# Refining a nanobody against a Streptomyces colicin D immunity domain protein

Target sequence: MTLPTPESRLEQATALLSQVIDVVYREGDRRYSAPYLMLQDIRDVLTRQEGGAETALKDAAEMFPMLYSAPRDGFSEFHVTQCDPDQRVEENRKFSAMVDDLRAALYG

Starting nanobody: QWQLVESGGGLVQAGGSLRLSCTASGFPFSDVATGWYRQTAGNEREWVAFIFQSGRTRYADSVKGRFTISRDNAKNTVYLQMNSLKPEDTAVYYCATVDPFDFGHFSWGQGTPVTVSS

Folding the sequences together gives this model.
Amino acid sequence: MTLPTPESRLEQATALLSQVIDVVYREGDRRYSAPYLMLQDIRDVLTRQEGGAETALKDAAEMFPMLYSAPRDGFSEFHVTQCDPDQRVEENRKFSAMVDDLRAALYG
Amino acid sequence: QWQLVESGGGLVQAGGSLRLSCTASGFPFSDVATGWYRQTAGNEREWVAFIFQSGRTRYADSVKGRFTISRDNAKNTVYLQMNSLKPEDTAVYYCATVDPFDFGHFSWGQGTPVTVSS
Repeated sequence: MTLPTPESRLEQATALLSQVIDVVYREGDRRYSAPYLMLQDIRDVLTRQEGGAETALKDAAEMFPMLYSAPRDGFSEFHVTQCDPDQRVEENRKFSAMVDDLRAALYG
Repeated sequence: QWQLVESGGGLVQAGGSLRLSCTASGFPFSDVATGWYRQTAGNEREWVAFIFQSGRTRYADSVKGRFTISRDNAKNTVYLQMNSLKPEDTAVYYCATVDPFDFGHFSWGQGTPVTVSS
């Protein structure tokens, strides 16, 4: 599959990252405070675009795995629970897809 | 096998300085991004500073202007220079990097304790 331009990828990544940040924030669980801050730092990297869109994407891609650093940092265990119980499977499917799309936009 | 070893921690008075080191064996730091984290008792690890493969750096707001991360590729070492230390900087400091042989795994050092007394 041919990837879009770096500028287009950056716009997509920034939008997806903002959605991920909103989901984590709405969940409101302090176990994810460190990954929440890391997500905001990644968004700052994409927004500032120091060195241009491609450099920003590369830097963000290098930070992205750090969200999953060590079993105690919490992001690998993140689940949406602040919704109707009947909707939890679908809400977590949507979140997983959102994270997968974000990863694809960063790594290209 | 490869590993990370942190050093340089200790007891220091508020306002003082320490320099932490993280030395890698088995892989070059120039190939990976490296971060410093810290953890206080009963809390999650908190990201402190990050140095990208390119050499770009980023800092948590709580340490900007006081801490500096750097890398010496010849010594295969990443440093954290901590100035104007405050009691709230008291923590165990860890360096961490992406596993160069398994993208989905991180490697952590053993940690180096830092105590800042008032």

The target is a colicin D immunity protein domain-containing protein from Streptomyces. Its largely helical site combines nonpolar residues (Met38, Val45, Met63, Pro65, Met66) with acidic ones (Asp41, Asp44, Glu50, Asp59, Glu62). All structures and outcomes here come from computation, not experiment.

Each round makes replacements in the best design so far and is compared with it. Numbering runs sequentially along each chain.

## Round 1: phenylalanine 52 to arginine, arginine 58 to tryptophan

Binder Phe52 rests against target Asp59, Glu62 and Met63, while binder Arg58 pairs with target Asp44, touches Val45 and lies near Arg48. What does replacing both do?

Result: Predicted affinity falls sharply, and no reliable pose emerges. Neither replacement can be blamed alone.

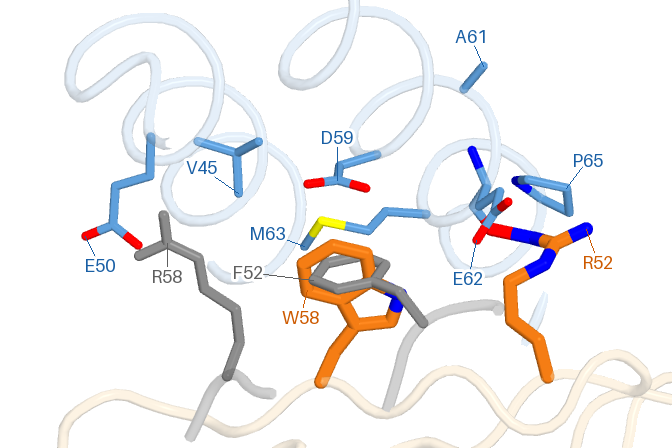
Arginine 58 to tryptophan and phenylalanine 52 to arginine (old side chains gray, new orange), with target Val45, Asp59, Glu62 and Met63 in blue. Only one of the repeated predictions is pictured each time, with dashes for its possible hydrogen bonds; the discussion ignores those that don't recur across predictions.

## Round 2: alanine 33 to arginine, phenylalanine 106 to methionine

Binder Ala33, in CDR1, grazes target Glu62; Phe106, in CDR3, meets target Met66 and Ser69. How does this pair fare?

Result: It is computed to be strongly unfavorable. The pose is uncertain, leaving the cause unresolved.

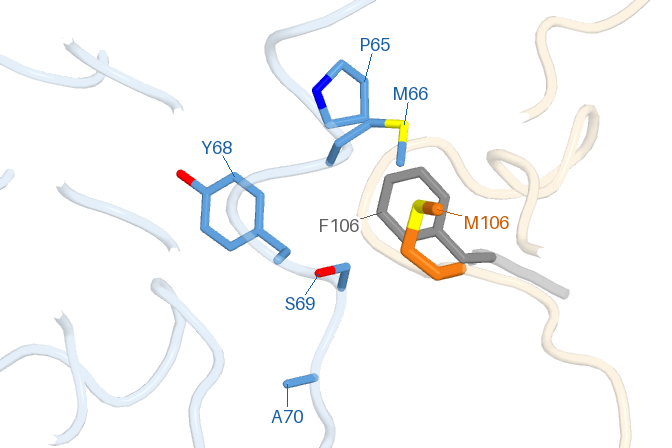
Phenylalanine 106 to methionine near target Pro65, Met66 and Ser69.

## Round 3: phenylalanine 29 to leucine, arginine 58 to asparagine

Binder Phe29 has no lasting target contact, whereas Arg58 forms a salt bridge with target Asp44. What follows when both change?

Result: Predicted affinity falls, without a dependable pose. Losing the salt bridge may contribute, as may disturbing CDR1.

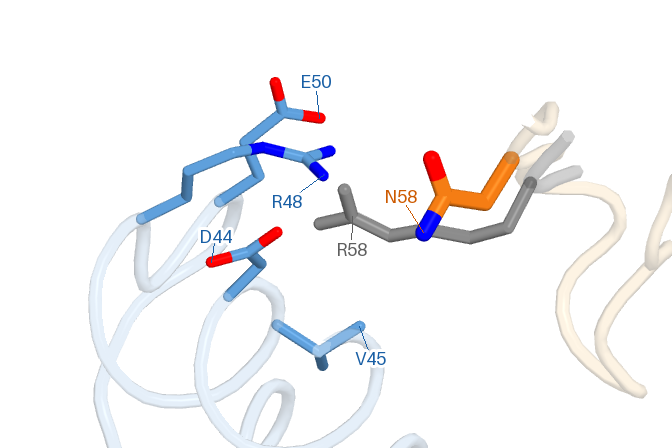
Arginine 58 to asparagine near target Asp44, Val45 and Arg48.

## Round 4: alanine 33 to asparagine, phenylalanine 52 to methionine

Binder Ala33 just reaches target Glu62, and CDR2's Phe52 covers target Asp59, Glu62 and Met63. Which way does predicted affinity move?

Result: It falls steeply, and the binder cannot be placed reliably. The missing aromatic ring is one possible cause.

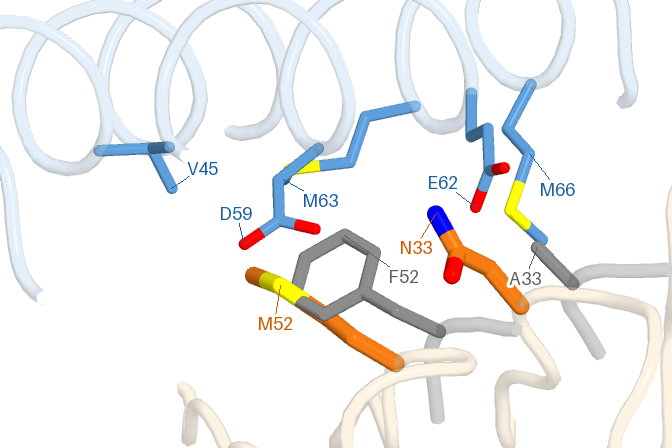
Phenylalanine 52 to methionine and alanine 33 to asparagine near target Asp59, Glu62 and Met63.

## Round 5: glutamine 53 to asparagine, alanine 96 to methionine

Binder Gln53 makes a backbone hydrogen bond to target Glu62; CDR3's Ala96 brushes target Met66. What is the combined effect?

Result: The pair is computed to be unfavorable. With no trustworthy pose, contacts cannot say why.

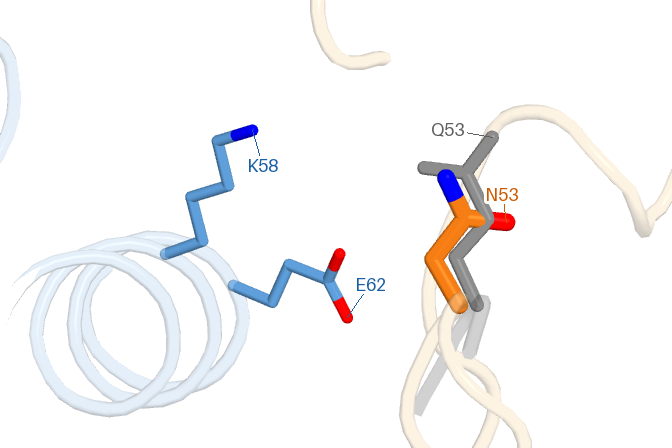
Glutamine 53 to asparagine near target Lys58 and Glu62.

## Round 6: phenylalanine 52 to arginine

Binder Phe52 lies on target Met63 and two acids, Asp59 and Glu62. How does arginine compare?

Result: Predicted affinity falls, and the pose is uncertain. Opposite charge apparently cannot substitute for the ring's packing. The larger fall in round 1 suggests that binder Trp58 adds a cost there.

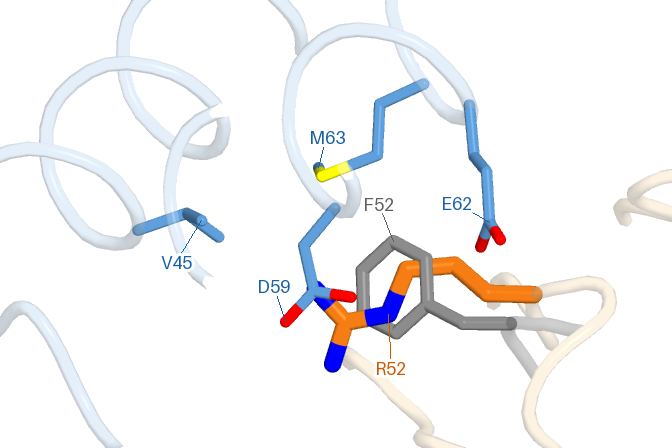
Phenylalanine 52 to arginine near target Asp59, Glu62 and Met63.

## Round 7: arginine 56 to alanine, valine 98 to tyrosine

CDR2's Arg56 forms salt bridges with target Glu50 and Asp59 and hydrogen-bonds to the Glu50 backbone. CDR3's Val98 touches target Pro65. What happens on replacing them?

Result: The change is computed to be very unfavorable, with no settled pose. Lost charge pairing and added bulk are both plausible causes.

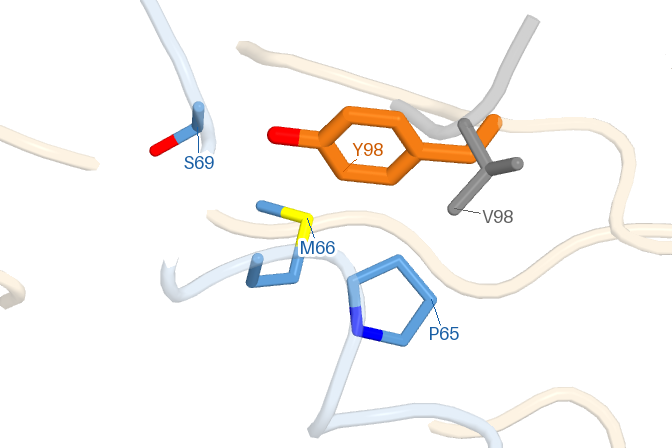
Valine 98 to tyrosine, overlaid on the earlier pose, near target Pro65, Met66 and Ser69.

## Round 8: alanine 33 to leucine, glutamine 53 to threonine

Both binder residues meet target Glu62, Ala33 faintly and Gln53 through a backbone hydrogen bond. How do the replacements perform?

Result: Predicted affinity rises, and both are carried forward. Leu33 nestles against target Glu62, Met63 and Met66. Thr53 keeps the backbone bond and adds packing and another hydrogen bond to Glu62. Filling space beside the methionines probably helps, and the extra bond may too.

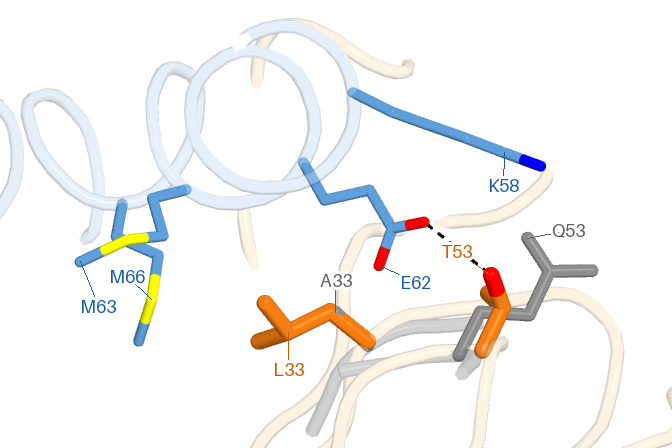
Alanine 33 to leucine and glutamine 53 to threonine near target Glu62, Met63 and Met66.

## Round 9: phenylalanine 50 to isoleucine, aspartate 102 to arginine

CDR2's Phe50 now contacts target Met38, Met63 and Met66; CDR3's Asp102 has no consistent target partner. What does changing both bring?

Result: The pair is computed to be favorable and is kept. Ile50 touches target Met63 and Met66, binder Trp47 gains contact with Met66, and Arg102 remains unengaged. A smaller nonpolar residue may fit better, or positive charge may suit the acidic site from a distance.

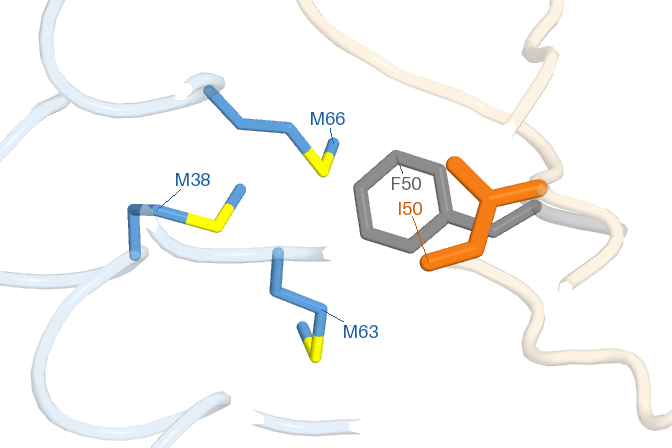
Phenylalanine 50 to isoleucine near target Met38, Met63 and Met66.

## Round 10: arginine 58 to tyrosine

CDR2's Arg58 now forms salt bridges with target Asp41 and Asp44 and leans on Val45 and Met63. What does tyrosine do here?

Result: Predicted affinity rises, so Tyr58 stays. It hydrogen-bonds to both aspartates and lies against all four target residues. Its hydroxyl likely satisfies the acids while its ring covers nonpolar surface, a combination neither tryptophan nor asparagine reproduces.

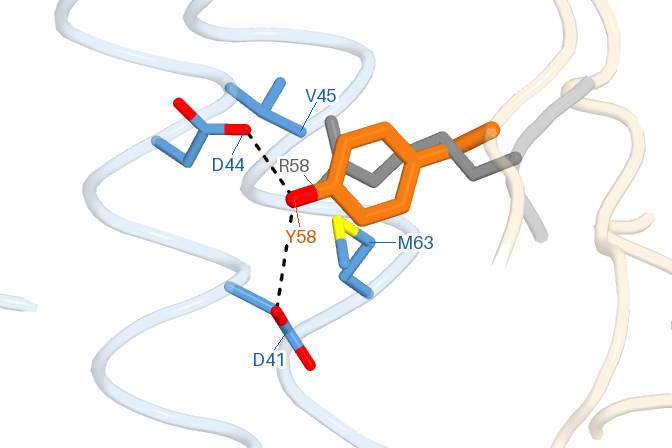
Arginine 58 to tyrosine near target Asp41, Asp44, Val45 and Met63.

## Round 11: phenylalanine 52 to methionine, phenylalanine 106 to methionine

Binder Phe52 contacts target Asp59, Glu62 and Met63; binder Phe106 contacts target Pro65, Met66 and Ser69. How do two methionines compare?

Result: They are computed to be highly unfavorable. Met52 keeps the same partners, but Met106 loses Pro65, and binder Tyr58 trades target Asp41 for Asp59. Flexible chains may support this interface less well than rigid rings.

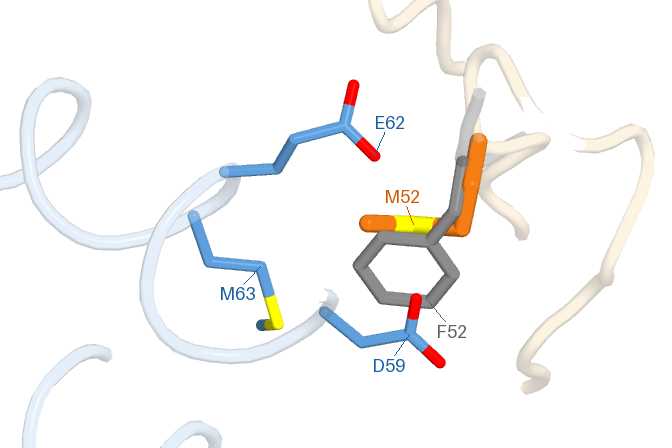
Phenylalanine 52 to methionine near target Asp59, Glu62 and Met63.

## Round 12: phenylalanine 103 to leucine

CDR3's Phe103 now sits against target Phe64, Pro65, Tyr68 and Arg103. What is leucine's effect?

Result: Predicted affinity holds roughly steady, and Phe103 is retained. Leu103 makes no stable contact, while binder Thr53 gains a hydrogen bond to target Lys58. Perhaps the ring contributes little, or that bond compensates.

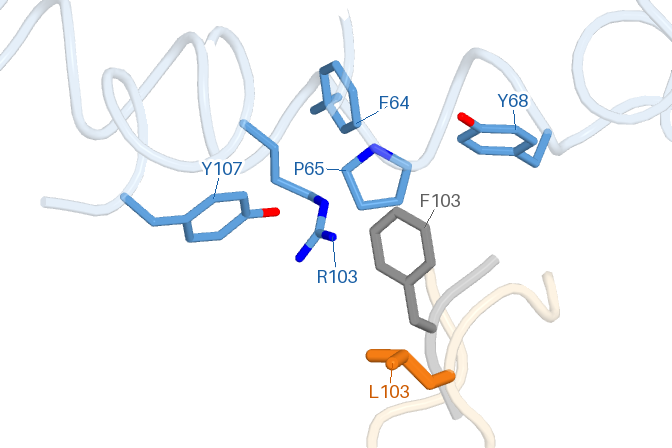
Phenylalanine 103 to leucine near target Phe64, Pro65, Tyr68 and Arg103.

## Round 13: leucine 33 to alanine

Binder Leu33 touches target Glu62, Met63 and Met66. What happens when alanine returns?

Result: A large fall in predicted affinity follows. Ala33 reaches only Glu62; binder Tyr58 loses its bond to target Asp41, and binder Phe103 leaves target Phe64 and Tyr68. This isolates Leu33, whose packing appears to steady the wider interface.

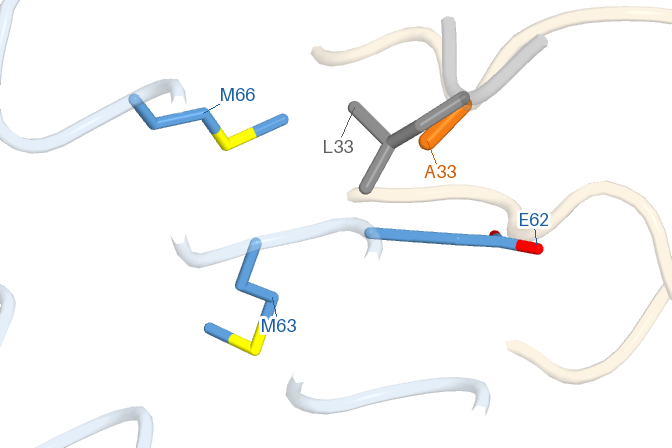
Leucine 33 to alanine near target Glu62, Met63 and Met66.

## Round 14: phenylalanine 52 to leucine, arginine 56 to tyrosine

Binder Phe52 covers target Asp59, Glu62 and Met63, and binder Arg56 bridges target Glu50 and Asp59. How does the design respond?

Result: Predicted affinity falls heavily, leaving no credible pose. Losing the ring at 52, the charge at 56, or both could explain it.

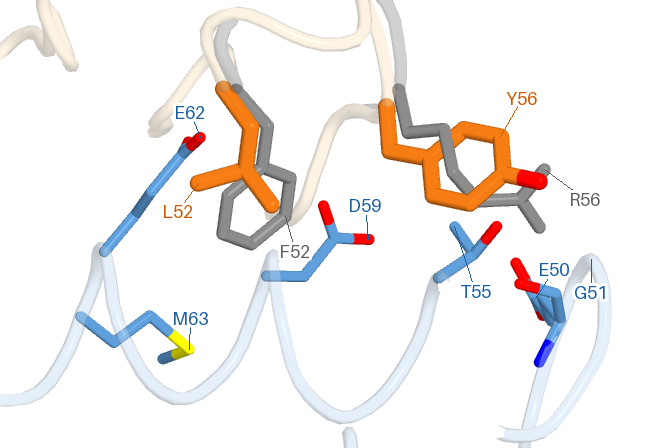
Phenylalanine 52 to leucine and arginine 56 to tyrosine, overlaid on the earlier pose, near target Glu50, Asp59 and Met63.

## Round 15: valine 98 to tyrosine, phenylalanine 103 to tyrosine

Binder Val98 and Phe103 share target Pro65, with Phe103 also reaching target Phe64, Tyr68 and Arg103. What do two tyrosines do?

Result: They are computed to be strongly unfavorable. Tyr98 adds target Met66, and Tyr103 hydrogen-bonds to target Arg103 but loses Phe64. Binder Tyr58 parts from target Asp41 and Met63, suggesting that extra CDR3 bulk shifts the binder.

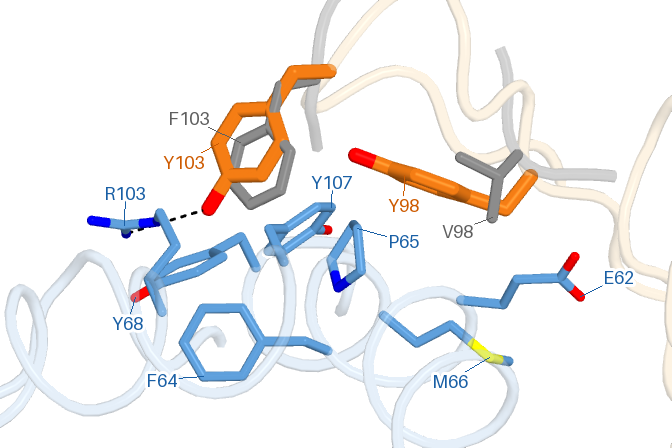
Phenylalanine 103 to tyrosine and valine 98 to tyrosine near target Pro65, Met66, Tyr68 and Arg103.

## Round 16: arginine 56 to glutamine, tyrosine 58 to glutamate

Binder Arg56 pairs with target Glu50 and Asp59; binder Tyr58 bonds to target Asp41 and Asp44. Where does predicted affinity go?

Result: It falls sharply, with no reliable pose. Removing a positive charge and adding a negative one probably creates repulsion among these acids.

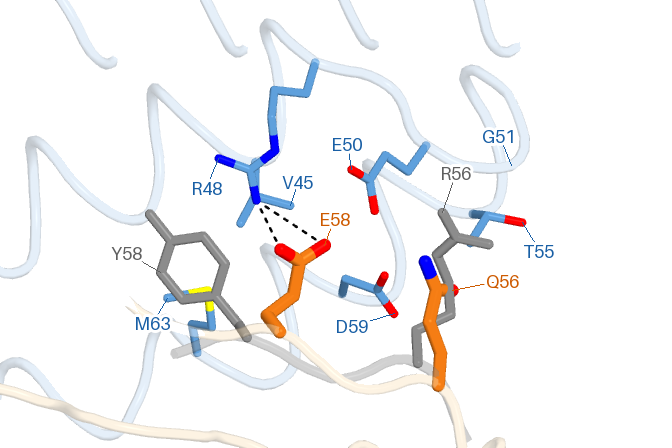
Tyrosine 58 to glutamate and arginine 56 to glutamine near target Val45, Glu50 and Asp59.

## The overall best design

The best design comes from round 10: QWQLVESGGGLVQAGGSLRLSCTASGFPFSDVLTGWYRQTAGNEREWVAIIFTSGRTYYADSVKGRFTISRDNAKNTVYLQMNSLKPEDTAVYYCATVDPFRFGHFSWGQGTPVTVSS

It carries Leu33, Ile50, Thr53, Tyr58 and Arg102. Its predicted affinity is far above that of the starting nanobody, though confidence in the modelled interface is moderate.

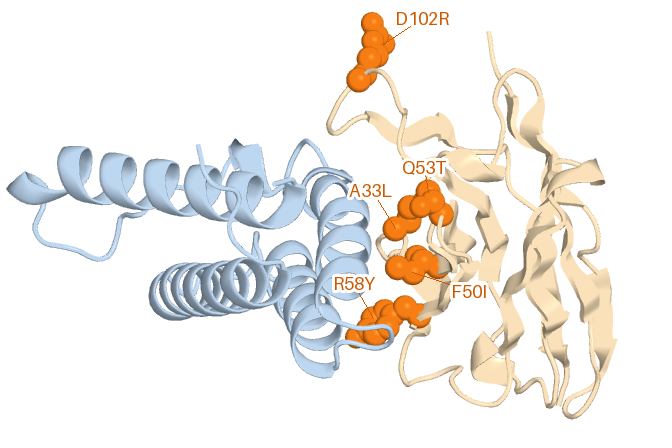
The final complex, with the target pale blue, the binder pale orange and changed side chains as orange spheres.

## What this target wants

The predictions favor nonpolar cover for the target's methionines, most clearly leucine at binder position 33, alongside Trp47 and Ile50. They favor keeping phenylalanine at 52 and probably at 106. Facing the target's acids, they favor hydrogen-bond donors that also pack: tyrosine at 58, arginine at 56 and possibly threonine at 53. The separate contributions of Ile50, Thr53, Arg56 and Arg102 remain untested, while binder position 103 tolerates leucine.

The predictions argue against shrinking Leu33 to alanine or replacing Phe52, even with a complementary charge. Paired replacements also caution against neutralizing position 56, placing an acid at 58 or enlarging Val98 to tyrosine.